# Replacements in a nanobody against thioredoxin

Our target is thioredoxin: MKVTVQLFTAKWCGPCKIYKPLVRKLMKDSNAKFEEFDADEDDEAFRKLNVKNVPTLIVFNDGVQAASVIGAVRKAELLDKLGEWHVFDDS

Our starting nanobody is: EVQLVESGGGLVQAGESLRLSCAASGSIDSDYWVGWYRQPPGKQREGVAAIFSNGTTHYAESVKGRFAISKANAKNTVYLQMNSLRPEDTAVYYCKVLDRRATYWGQGTQVTVSS

Here is the predicted structure of the unmutated complex.
């Protein structure tokens, strides 16, 4: 199973300034593919995936969207959800 | 097809206020976000403020506390209230709408703030 994590943010988003480094740090402990998209540069990614708010994190299993987290959540909750979605599984 | 028309720009003195409007020719998709951008003379275009479909707003640090974005869905119009204007706010201001099919930009409205 191939896991991909996508994070959608904006440069002018206050919560994103704290959340972005948190997610990056957590993803360093994962073999999942990690992609970041910006609201000022990546309009088509936002449109294609119907991303309506920032920050938003989407998890894909084998190219199929499995889960999403809308808004910034606490580290403990984020770790729990990413684990539930196999983000930290060995590949 | 959506057309965006900005209005409300002009020449003002430092410390004064202006209210920009961005009127859409068609229905704006309320499930996406709308933003205001500006391009100062000789500089790259930069984000100023955005409002998302759930009403969440974001601001560039340089305008936080002075500018306010709002949306009137019944009028297909987004506003930018600009208070305590400074010479460095001088720019062409653009609105941007991200729709499910395309990205739309207005043609811009000039704001000039003299000291």

Let's begin with the site, numbering each chain sequentially rather than by an antibody scheme. The target offers D43, F46 and R47 in helical structure, and W12, C13, A39, D40 and the stretch from N50 to V54 in loops.

The nanobody's CDR2 and W33 of CDR1 gather around target W12, while CDR3 meets target D43 and R47. CDR1 also reaches target R47, N50 and K52, and framework residue Y37 hydrogen-bonds to target D40.

We compare each mutant with the current lead, initially the starting design. All structures and outcomes here are computed, and none is confirmed by experiment.

## D99->Y

With D99->Y, the predicted interaction with the target suffers badly. D99, in CDR3, hydrogen-bonds through its backbone to target R47, and the mutant cannot be placed reliably. Tyrosine has the same backbone atoms, so perhaps the aspartate side chain helps shape the loop.

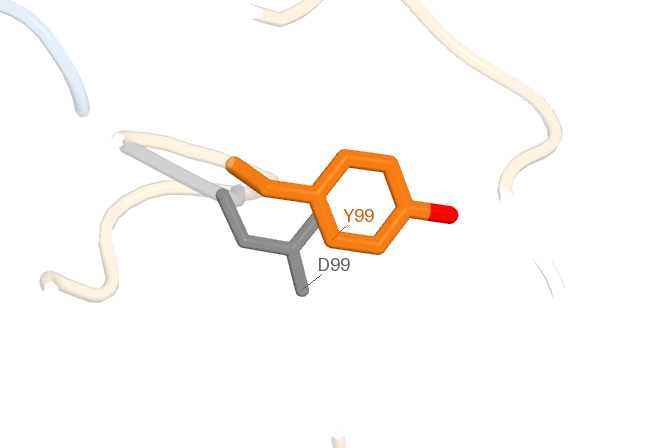
D99->Y is overlaid on the earlier pose, with the old side chain gray and the new one orange; target residues, blue in close-ups, are too distant to appear. The close-ups each come from a single predicted structure, whose polar contacts are dashed; the discussion ignores those that don't recur across predictions.

## D31->N + Y32->R + W33->F

For D31->N + Y32->R + W33->F, the computed verdict is destabilizing for binding. In the current lead's CDR1, D31 forms a salt bridge with target K52, Y32 hydrogen-bonds to target R47 and N50, and W33 rests against target W12 and A39. The mutant has no dependable arrangement, and we cannot single out a culprit.

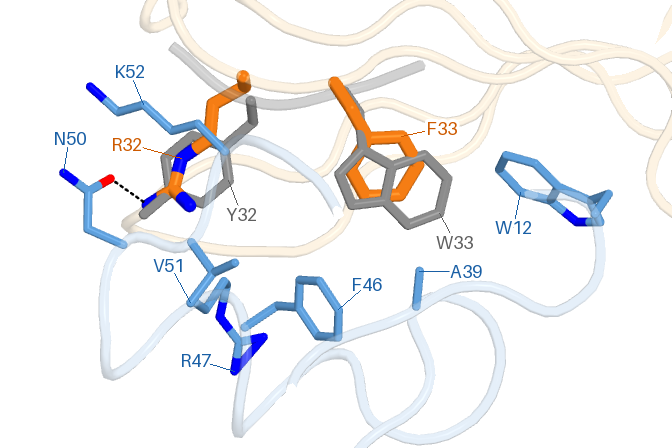
Y32->R + W33->F appears with target residues including W12, A39, R47 and N50.

## S53->Y

S53->Y is predicted to make the binder less sticky toward the target. S53, in CDR2, only grazes target K52, and the mutant's position is uncertain. A ring may be awkward in place of this small residue, but the contacts don't explain the result.

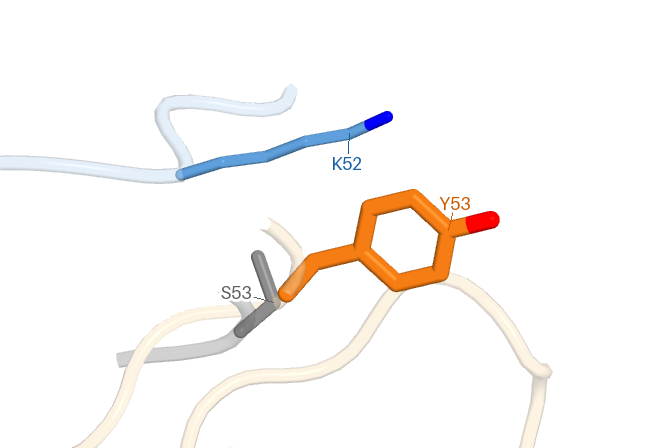
S53->Y is shown beside target K52.

## N54->F + H58->N + R101->G

The thing to know about N54->F + H58->N + R101->G is that it greatly weakens the modelled interaction. In CDR2, N54 hydrogen-bonds to target N53, and H58 lies against target W12 and C13. R101 of CDR3 just brushes target R47. No convincing complex emerges. Losing the amide or the histidine ring could matter, as could a loop loosened by glycine.

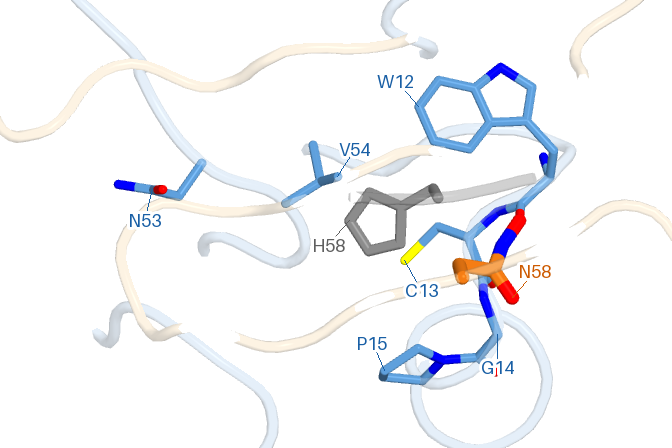
H58->N appears with target residues including W12, C13, N53 and V54.

## Y32->I + T56->A + R101->E

The bottom line on Y32->I + T56->A + R101->E is improved predicted binding. In CDR1, I32 still nestles against target R47 and N50, though without tyrosine's hydrogen bonds. Binder positions 56 and 101 remain at the fringes of target N53 and R47, respectively.

Elsewhere, binder H58 gains a hydrogen bond to target N53 and binder L98 meets target F46, while binder D31 loses its contact and salt bridge with target K52. The interface may be settling into a better fit, and glutamate may suit the nearby target arginine, but no replacement can take sole credit. We carry all three forward in the current lead.

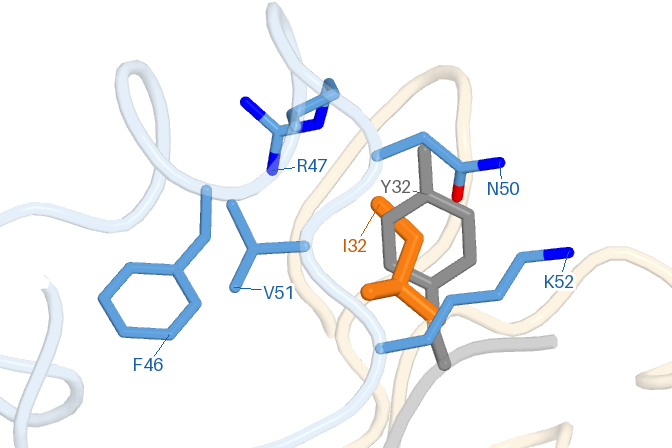
Y32->I is shown with target F46, R47, N50, V51 and K52.

## F52->E

The modelled interaction suffers with F52->E. F52, in CDR2, presses against target W12, K52, N53 and V54. Glutamate hydrogen-bonds to target N53 and the backbone of target V54, but gives up most of the ring's packing. Binder W33 picks up target V54, while the contacts just gained by binder H58 and L98 disappear. Apparently, new hydrogen bonds don't repay the lost nonpolar surface.

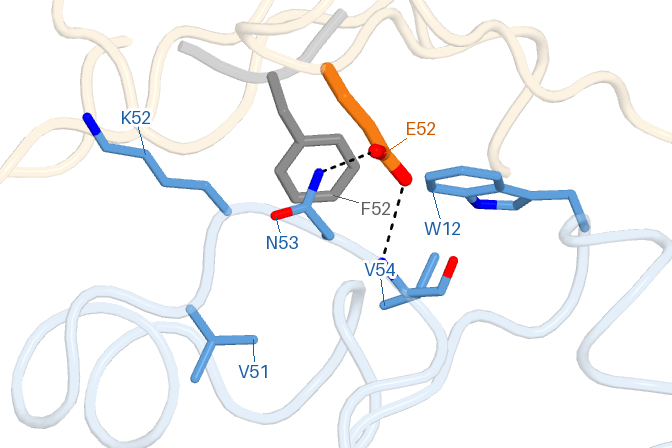
F52->E is shown with target W12 and V51 through V54.

## F52->W

For F52->W, the prediction is strongly destabilizing for binding. Phenylalanine fits between target W12 and the target's K52 to V54 loop, whereas tryptophan yields no trustworthy placement. Both are aromatic, so size or shape is the likely problem.

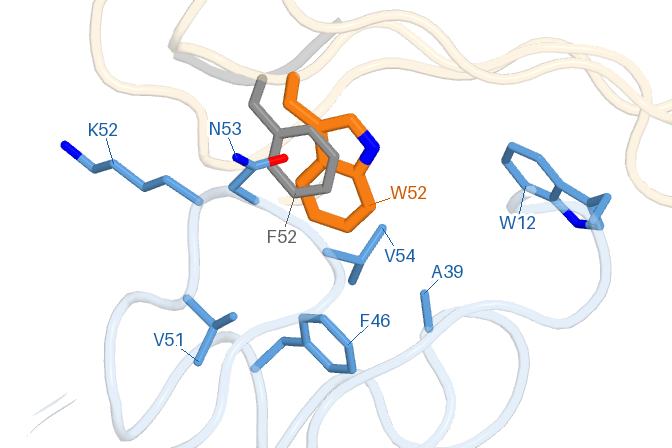
F52->W appears with target residues including W12, F46, K52 and V54.

## A50->T

A50->T is expected to leave the binder far less sticky. The methyl group of A50, in CDR2, sits against target W12, and with threonine the complex is poorly defined. We can infer that this spot has little tolerance for extra bulk or polarity.

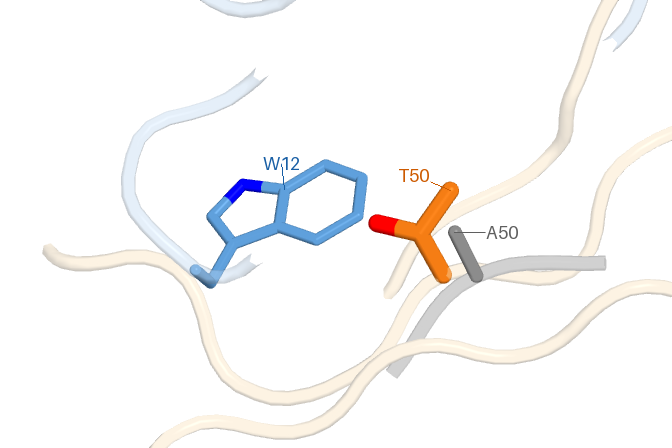
A50->T is shown beside target W12.

## F52->N + H58->M + T103->H

What to know about F52->N + H58->M + T103->H is that it sharply weakens the predicted interaction. Binder F52 and H58 both touch target W12 and V54, and T103 of CDR3 hydrogen-bonds to target D43 and R47. The mutant, which finds no reliable orientation, alters both regions together, so we cannot apportion the damage.

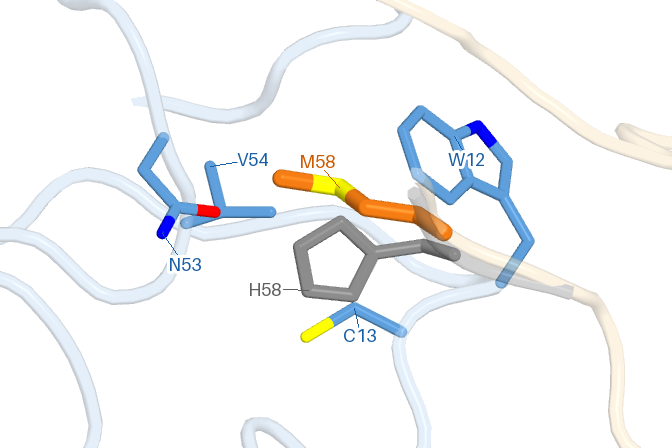
H58->M is overlaid on the earlier pose, with target W12, C13, N53 and V54.

## D31->Y

The upshot of D31->Y is better predicted binding. In the current lead, this CDR1 aspartate has no persistent contact with the target, and neither does the tyrosine. The contacts don't explain the gain, though an effect on loop shape or charge is possible. Y31 joins the current lead.

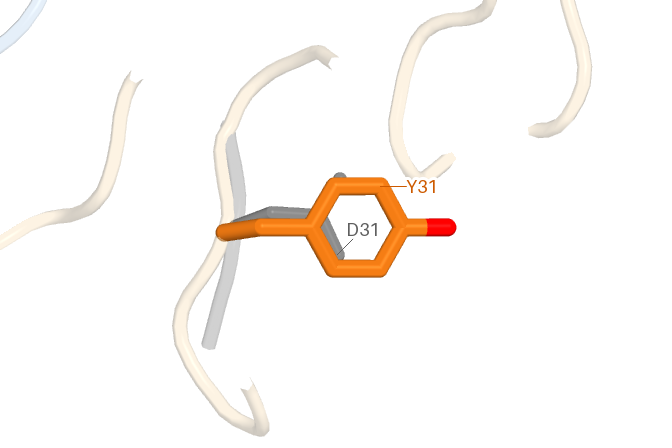
D31->Y is shown with no target residue near enough to draw.

## A50->K

With A50->K, the computed interaction suffers heavily. Like alanine, the CDR2 lysine touches target W12, and it adds a salt bridge to target D40. But notice the neighbours: binder W33 loses target W12 and A39, and binder F52 also loses target W12. As with threonine, a larger, more polar side chain seems disruptive here, even with a charge partner available.

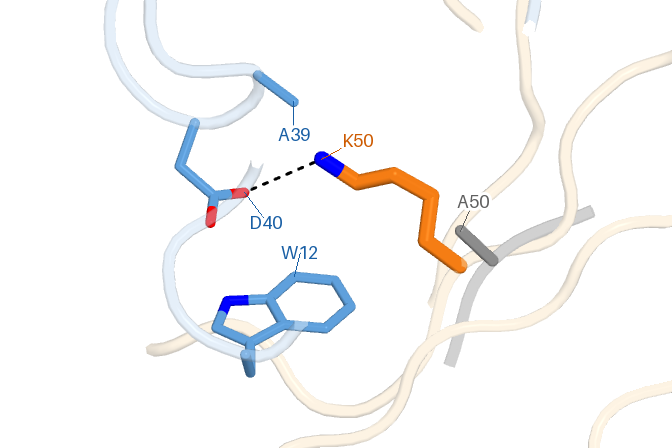
A50->K is shown with target W12, A39 and D40.

## F52->Y + N54->Q + H58->F

On F52->Y + N54->Q + H58->F, the modelled verdict is severely destabilizing for binding. Within CDR2, Y52 keeps the target's K52 to V54 loop but loses target W12. Q54 lacks asparagine's hydrogen bond to the target K52 backbone. F58 touches target W12, C13, P15 and V54, but cannot make histidine's hydrogen bonds.

Binder I32 and Y37 gain packing, while binder A102 loses its backbone bond to target R47. Together, the lost contacts seem to outweigh the new ones.

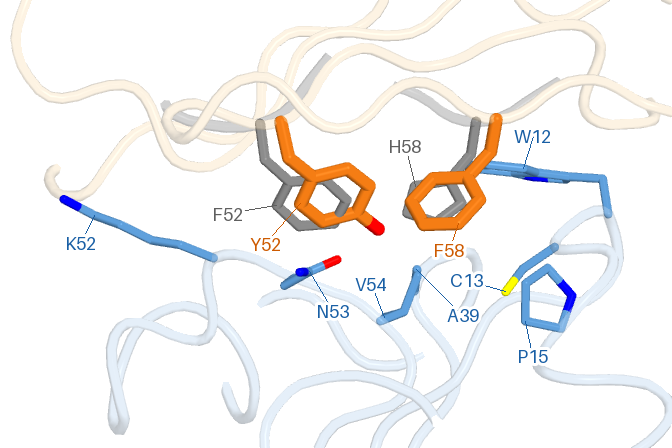
F52->Y + H58->F appears with target residues including W12, C13, P15, N53 and V54.

## F52->W with Y31 present

F52->W, now made alongside binder Y31, renders the nanobody much less sticky in the prediction. Again, phenylalanine's fit against target W12 and the adjacent loop gives way to an uncertain complex. Seeing this in both backgrounds supports the idea that tryptophan doesn't fit.

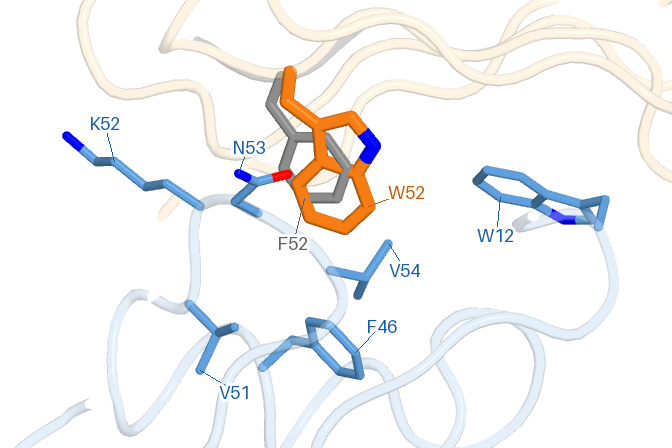
F52->W is shown with target W12, F46 and V51 through V54.

## I32->Y + H58->N + R100->T

The point about I32->Y + H58->N + R100->T is that it greatly weakens the expected interaction. Binder I32 and R100 both lean on target N50, while binder H58 spans target W12, N53 and V54. The mutant has no credible placement. Every mutant replacing H58 so far fares much worse, although none changes it alone.

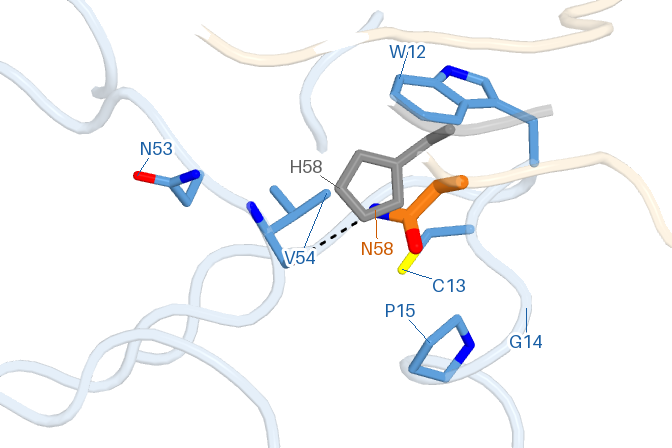
H58->N is shown with target W12 through P15, N53 and V54.

## I32->Y + N54->S + L98->N

The bottom line on I32->Y + N54->S + L98->N is far poorer predicted binding. Binder I32 contacts target R47 and N50, binder N54 holds the target K52 backbone, and L98 of CDR3 lies against target D43 and F46. The mutant's arrangement is unresolved. Asparagine may be a poor partner for the target's phenylalanine, but the other replacements could contribute too.

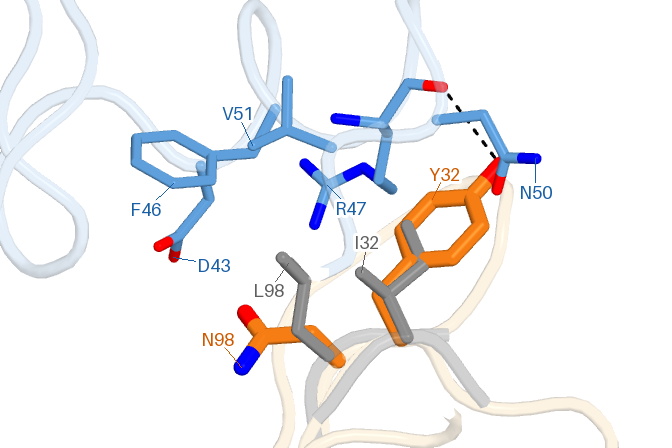
I32->Y + L98->N is shown with target D43, F46, R47, N50 and V51.

## W33->M

The predicted interaction suffers with W33->M. The CDR1 tryptophan covers target W12 and A39, whereas methionine only skims the alanine. Binder T103 gains packing against target D43, but binder F52 loses target W12, and binder N54 and A102 lose their hydrogen bonds to the target. The broad, rigid ring probably helps seat the surrounding interface.

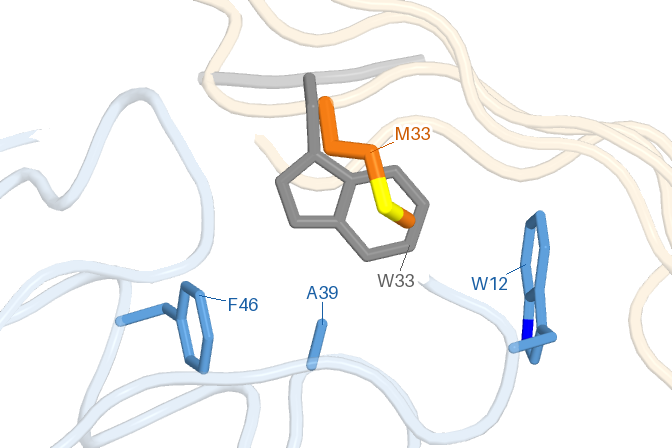
W33->M is shown with target W12, A39 and F46.

## D31->Y + Y32->I + T56->A + R101->E

Our best design overall carries these four replacements: EVQLVESGGGLVQAGESLRLSCAASGSIDSYIWVGWYRQPPGKQREGVAAIFSNGATHYAESVKGRFAISKANAKNTVYLQMNSLRPEDTAVYYCKVLDREATYWGQGTQVTVSS

Its predicted binding is far better than the starting design's, with moderate confidence in the modelled interface.

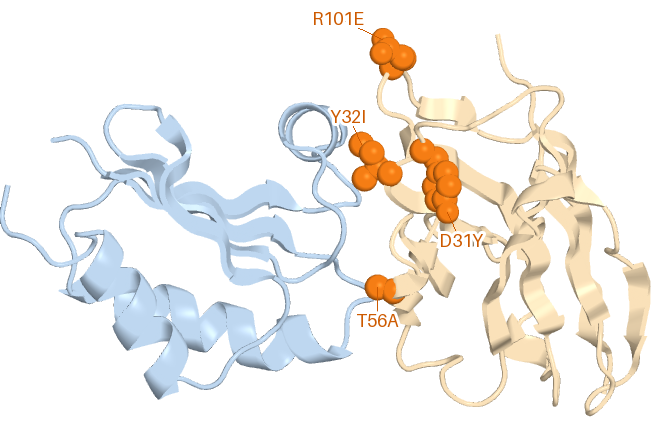
The whole final complex shows the target in pale blue and the binder in pale orange, with side chains that differ from the start as orange spheres.

## What this target wants

The predictions favor a close fit around target W12: a broad aromatic ring at binder position 33, a tiny alanine at 50 and phenylalanine at 52. Single replacements support each preference. Binder H58 and N54 add hydrogen bonds to the target's K52 to V54 loop, though the evidence for keeping them comes only from combined replacements.

Around the target helix, the favored design places nonpolar binder I32 against target R47 and N50, and binder L98 against target F46. Binder K96 pairs with target D43, binder Y37 hydrogen-bonds to target D40, and binder T103 to target D43 and R47; none of these side chains is tested alone. The predictions also favor keeping binder D99 and having tyrosine at 31, for reasons the contacts leave open.

Finally, they argue against enlarging binder A50, putting tryptophan or glutamate at 52, methionine at 33, or tyrosine at 53 or 99. In these models, a new salt bridge or hydrogen bond does not make up for disturbed packing around target W12.